Minibinder design against the DUF732 domain-containing protein of Mycobacterium fragae

Target sequence: MVAGIWLAPIAHADPQDQPFLSFLAEHNVGGDANTAIRAAHIACAQFTDGLPTSTVEAIVARQVPAVGGDRYWIMAGARQFYCPN

Starting binder: LRRLAARVTRREPGHMDRGMAHTIKVNKLRMRIHAAERTRAAGLPPPSPAAVEALSPGTRRRLERMERRERRMMRRVARVKRRRERLERRIAAL

All structures and outcomes here come from computer prediction, not from experiment.

Assuming the binder acquires N27Q/E70F, the complex is predicted to be far less stable. In the template, the best design so far, Asn27 on the first helix lies against target Phe23 and hydrogen-bonds to target Gln80, while Glu70 on the third helix rests on target Trp73. Both new side chains are larger, but the mutant has no reliable pose to show which is responsible.

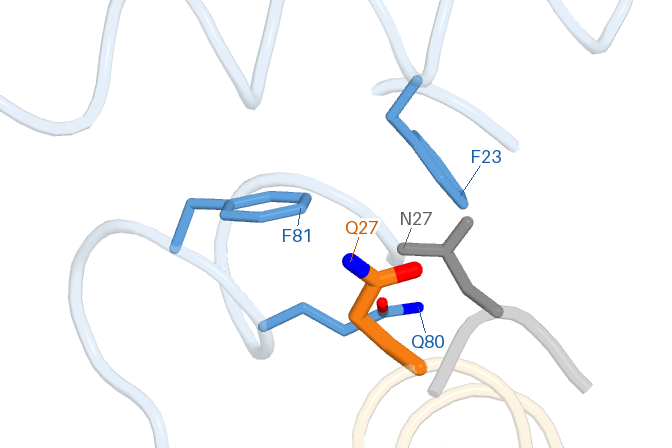
N27Q beside target Phe23, Gln80 and Phe81, with the old side chain gray, the new one orange and the target's residues blue. The close-ups each come from a single predicted structure, whose polar contacts are dashed; some don't hold up in repeat predictions, and the text doesn't count them.

Per the model, D17T probably impairs recognition of the target severely. Asp17, on the binder's first helix, hydrogen-bonds to target Thr53, and with threonine there the binder cannot be placed with confidence. A neutral, branched side chain may be a poor substitute for a carboxylate that readily accepts a bond from a hydroxyl.

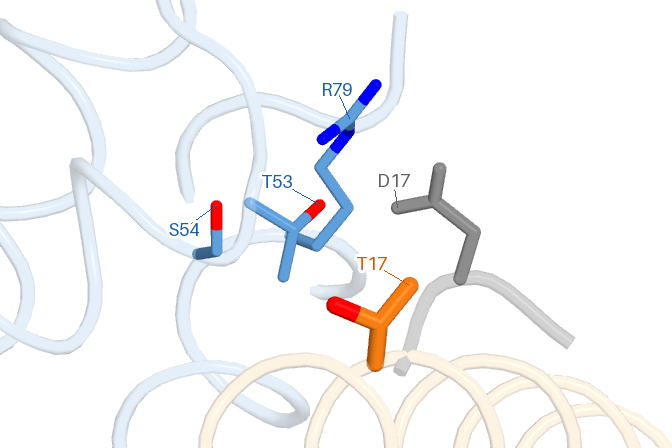
D17T with target Thr53, Ser54 and Arg79.

The N27H/M74H mutant is predicted to perform far worse than the template. It puts polar rings in place of the amide that meets target Gln80 and the third-helix methionine that lies on target Tyr72 and Trp73. No dependable pose emerges, and either histidine could be the cause.

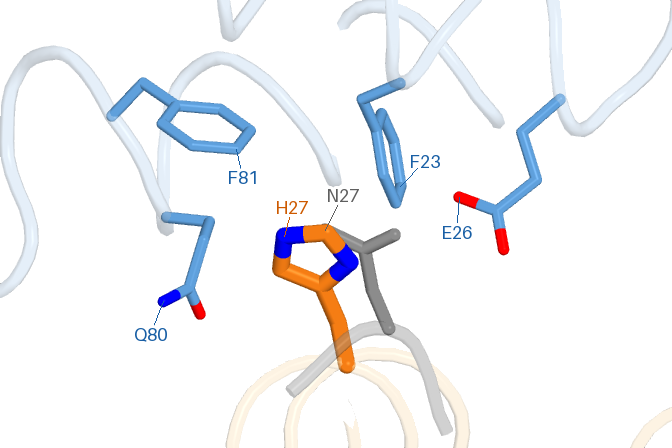
N27H with target Phe23, Glu26, Gln80 and Phe81.

Should the binder carry K28E/R30H, its predicted affinity falls sharply. On the first helix, Lys28 only grazes target Gln80, but Arg30 forms a salt bridge with target Glu26. Histidine is shorter and mostly uncharged, so losing that bridge is a plausible explanation, though the pose is uncertain and the charge reversal at 28 may contribute.

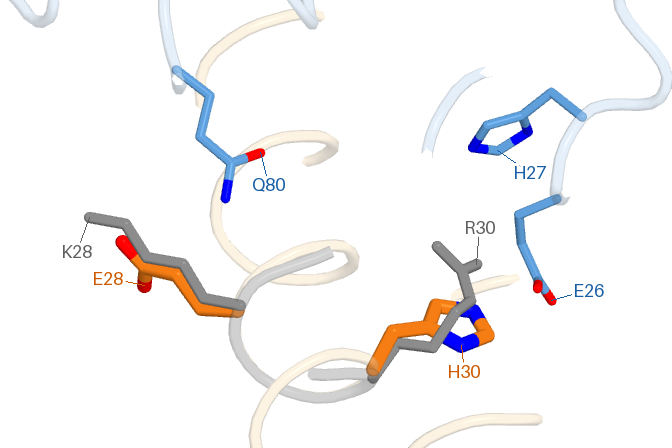
K28E/R30H laid onto the template's pose, with target Glu26, His27 and Gln80.

Swapped into the template, E70D leaves predicted binding about the same. The shorter aspartate loses steady contact with target Trp73, which suggests that this contact adds little. The template keeps Glu70.

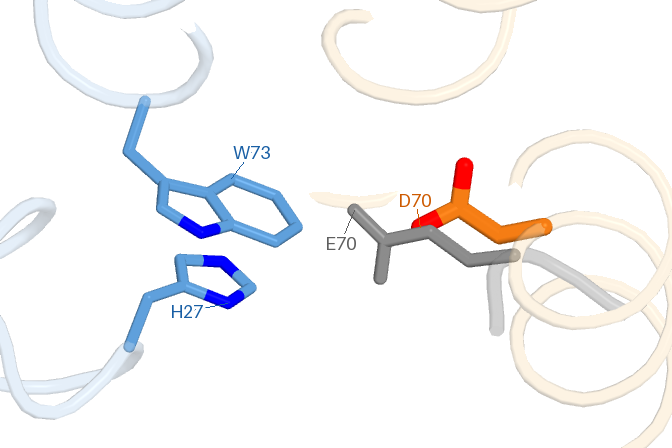
E70D with target His27 and Trp73.

The predicted affinity conferred by N27S/E70D trails that of the template. Ser27 still touches target Phe23 and bonds to target Gln80, but Asp70 only brushes target Trp73, and binder Thr23 loses its packing against target Phe23. Since E70D is neutral alone, the cost seems to come from the serine or from the combination.

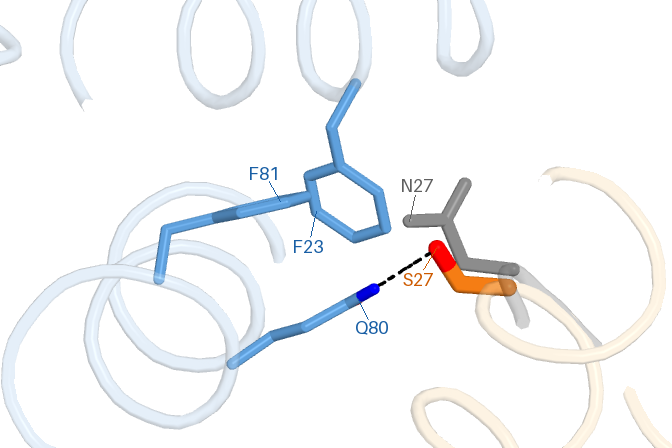
N27S with target Phe23, Gln80 and Phe81.

With I24N in the binder, the complex is expected to be much less stable. Ile24, on the first helix, packs against target Arg79 and Gln80, and the mutant has no trustworthy pose. Both target residues have hydrocarbon stretches beneath their polar tips, which probably suit isoleucine better than a small amide.

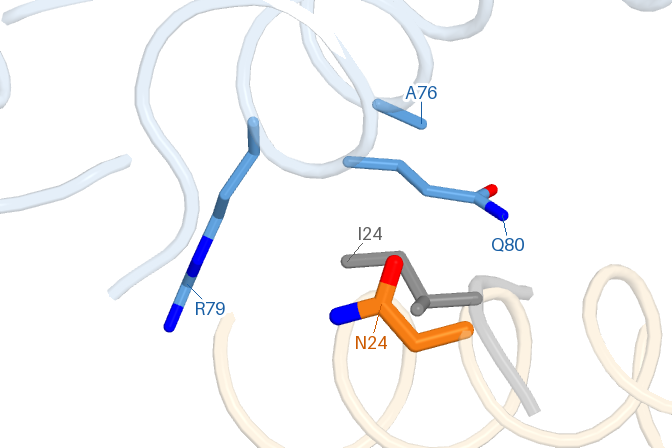
I24N laid onto the template's pose, with target Ala76, Arg79 and Gln80.

According to the model, D17E/E70Q probably weakens recognition greatly, and no convincing pose remains. Glu17 keeps the charge but adds length, which could misalign the hydrogen bond to target Thr53. Gln70 removes a charge beside target Trp73. The single changes at these positions make 17 the likelier cause, without settling it.

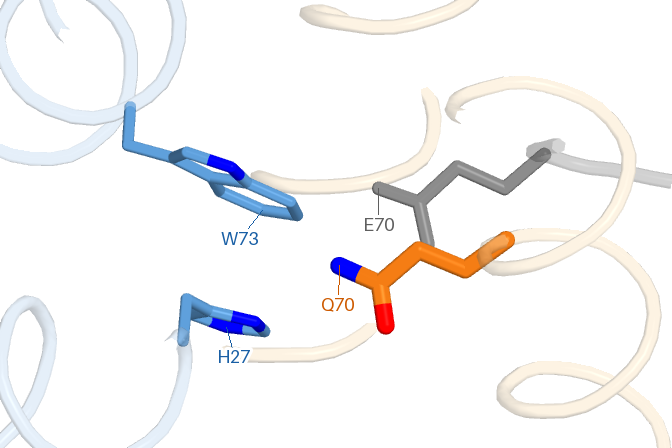
E70Q with target His27 and Trp73.

The G19L/M74F mutant is predicted to outperform the template. On the first helix, Leu19 keeps the glycine's backbone hydrogen bond involving target Tyr72 and adds side-chain packing against that residue. Phe74 covers target Tyr72 and Trp73, as methionine does. Nonpolar groups should suit this aromatic patch, and leucine also favors a helix more than glycine, but the credit cannot be divided. Both changes enter the template.

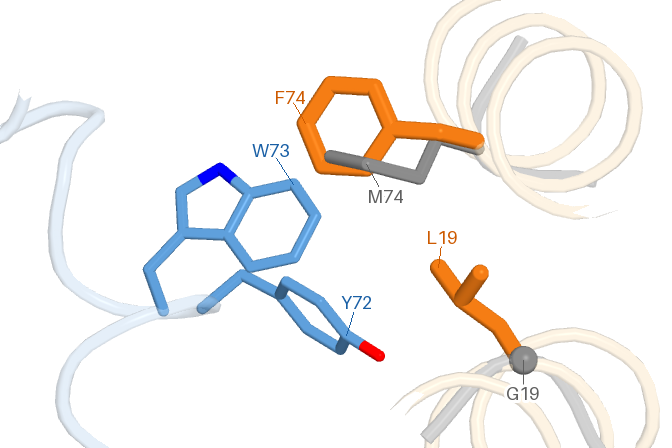
G19L/M74F with target Tyr72 and Trp73.

If the binder carries N27Q alone, its predicted affinity drops steeply. Asn27 fits against target Phe23 while bonding to target Gln80, whereas the glutamine mutant yields no reliable pose. The amide is the same, so the extra length probably crowds the site or misplaces the bond. That could also account for N27Q/E70F.

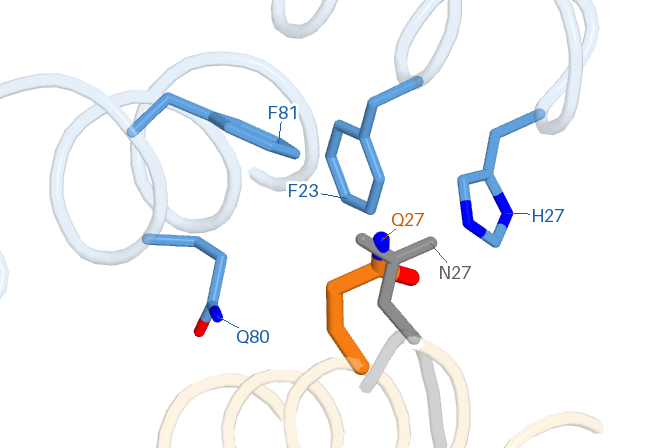
N27Q with target Phe23, His27, Gln80 and Phe81.

Introduced into the template, R30Y/K81D badly impairs predicted binding and leaves the pose unresolved. Tyrosine cannot replace the salt bridge from Arg30 to target Glu26. On the third helix, Lys81 pairs with target Glu57, although it also sits near the positive target Arg71, and aspartate would face that glutamate with a like charge. Either lost bridge might explain the result.

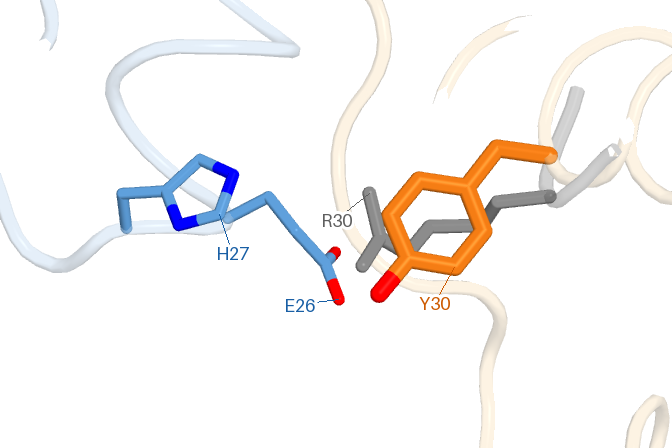
R30Y laid onto the template's pose, with target Glu26 and His27.

The affinity computed for M16G/M20W falls far short of the template's. On the first helix, Met16 lies on target Thr53 and Glu57, and Met20 nestles among target Thr53, Tyr72, Met75 and Ala76. Glycine strips away one side chain and may loosen the helix, while tryptophan may be too bulky to replace the other. Without a credible pose, both explanations stay open.

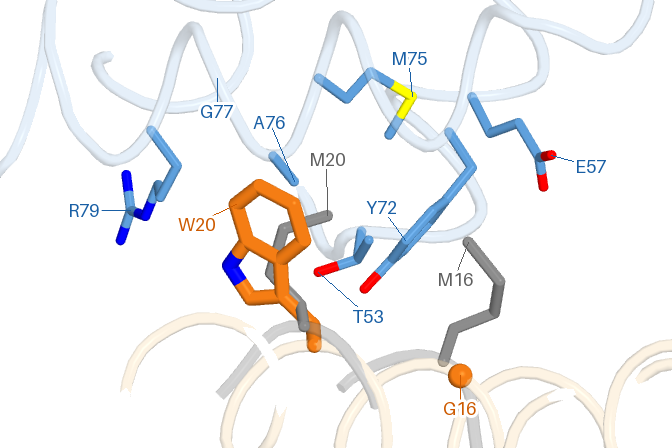
M16G/M20W laid onto the template's pose, with target Thr53, Glu57, Tyr72, Met75, Ala76, Gly77 and Arg79.

Assuming the binder gains I24L/F74R, the modelled complex is less stable. Leu24 keeps target Arg79 but loses Gln80, and Arg74 keeps target Trp73 but loses Tyr72. Elsewhere, binder Thr23 comes off target Trp73, binder Asn27 loses its bond to target Gln80, and binder Arg30 no longer packs against target Glu26. The new shapes appear to loosen the wider interface, though neither change is tested alone.

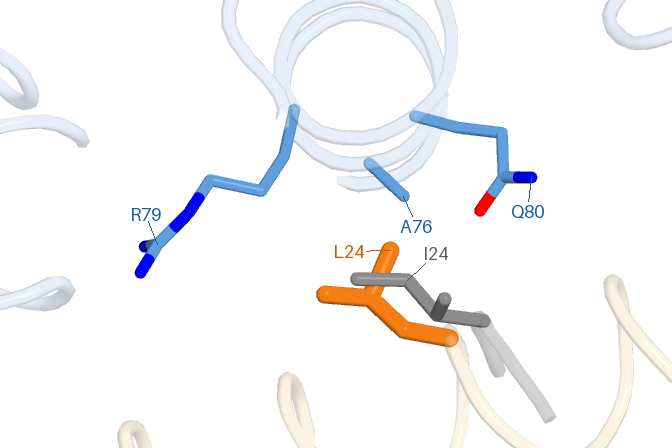
I24L with target Ala76, Arg79 and Gln80.

Per the model, P13D/N27S probably enhances recognition. On the first helix, Asp13 turns the proline's simple contact with target Ser54 into a hydrogen bond, and Ser27 preserves the contacts with target Phe23 and Gln80. Binder Met20 gains packing on target Arg79, and binder Lys81 is no longer close to target Arg71. Given the result for N27S/E70D, Asp13 is the likelier source of the gain, but it is not isolated and the templates differ. Both changes are carried forward.

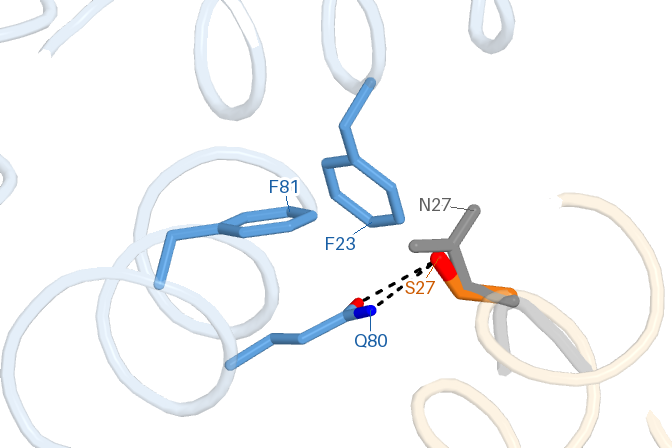
N27S with target Phe23, Gln80 and Phe81.

The V26I mutant is expected to perform better than the template. Neither valine nor isoleucine at this first-helix position touches the target steadily, so the contacts do not explain the gain. Isoleucine may improve the binder's own helix or packing. It joins the template.

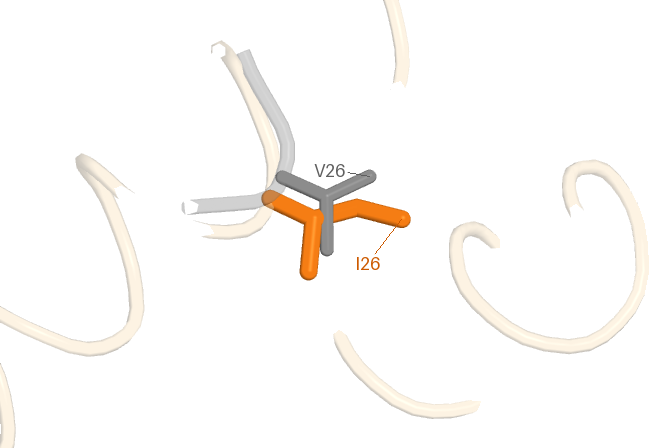
V26I, with no target residue close enough to be drawn.

Should the binder carry M16Q/E70W, its computed affinity plunges and no firm pose is found. Met16 now lies on target Thr53 and Tyr72, where a polar amide may pack less well. Glu70 only skims target Trp73, and tryptophan there adds considerable bulk. The two effects cannot be separated.

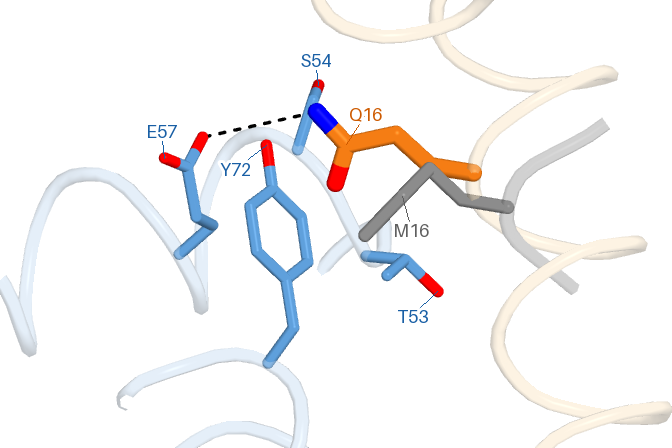
M16Q with target Thr53, Ser54, Glu57 and Tyr72.

Placed in the template, K28Q does not appreciably alter predicted binding. Lysine and glutamine both make only glancing contact with target Gln80, so the positive charge seems dispensable. The template keeps Lys28.

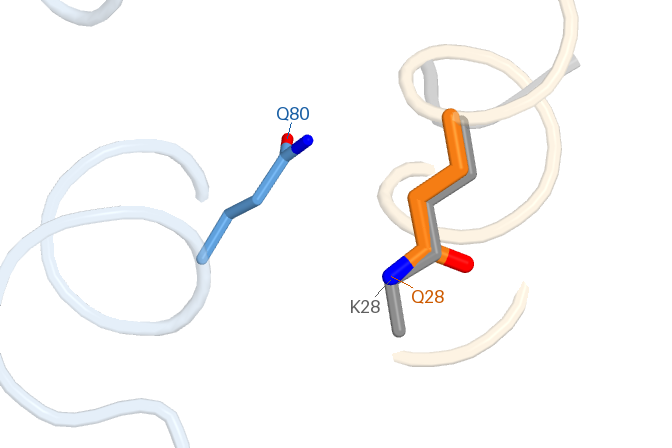
K28Q with target Gln80.

The best design is the starting binder with P13D/G19L/V26I/N27S/M74F. It is predicted to bind far better than the start, with a confidently modelled interface.

Final binder: LRRLAARVTRREDGHMDRLMAHTIKISKLRMRIHAAERTRAAGLPPPSPAAVEALSPGTRRRLERMERRERRMFRRVARVKRRRERLERRIAAL

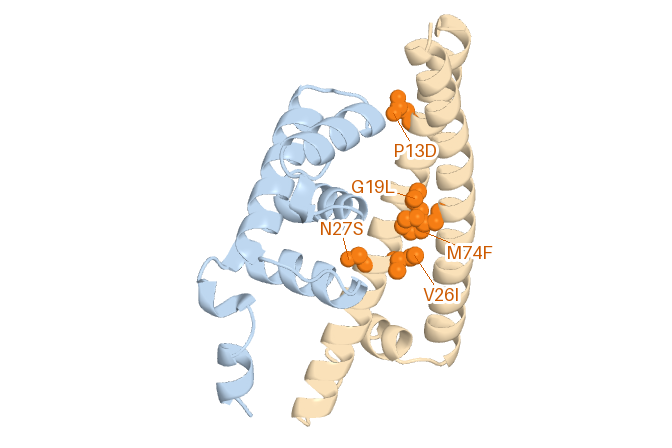
The whole final complex, with the target pale blue, the binder pale orange and the side chains that differ from the start as orange spheres.

The predictions favor a binder whose first helix runs along the target, with support from the third, and covers target Tyr72 and Trp73 with nonpolar side chains. Binder Leu19 and Phe74 do this alongside Thr23, which also hydrogen-bonds to target Tyr72. The cover extends through binder Met16 on target Thr53 and Tyr72, Met20 on target Tyr72, Met75, Ala76 and Arg79, Ile24 on target Arg79 and Gln80, and Met31 on target Phe81.

Around that surface, the predictions favor polar groups of the right length. Binder Asp13 and Asp17 bond to target Ser54 and Thr53, and a short serine or asparagine at 27 bonds to target Gln80. Positive side chains at binder positions 30 and 81 pair with target Glu26 and Glu57, and binder His34 also bonds to target Glu26. Isoleucine is preferred to valine at binder position 26, away from the interface, while 28 tolerates glutamine and 70 tolerates aspartate.

The clearest changes to avoid in the binder are threonine at 17, asparagine at 24 and glutamine at 27, each strongly disfavored on its own. Evidence from paired changes, which is less certain, also argues against removing the positive charges at 30 and 81, replacing the methionines at 16 and 20, adding a large ring at 70, or putting a polar side chain at 74.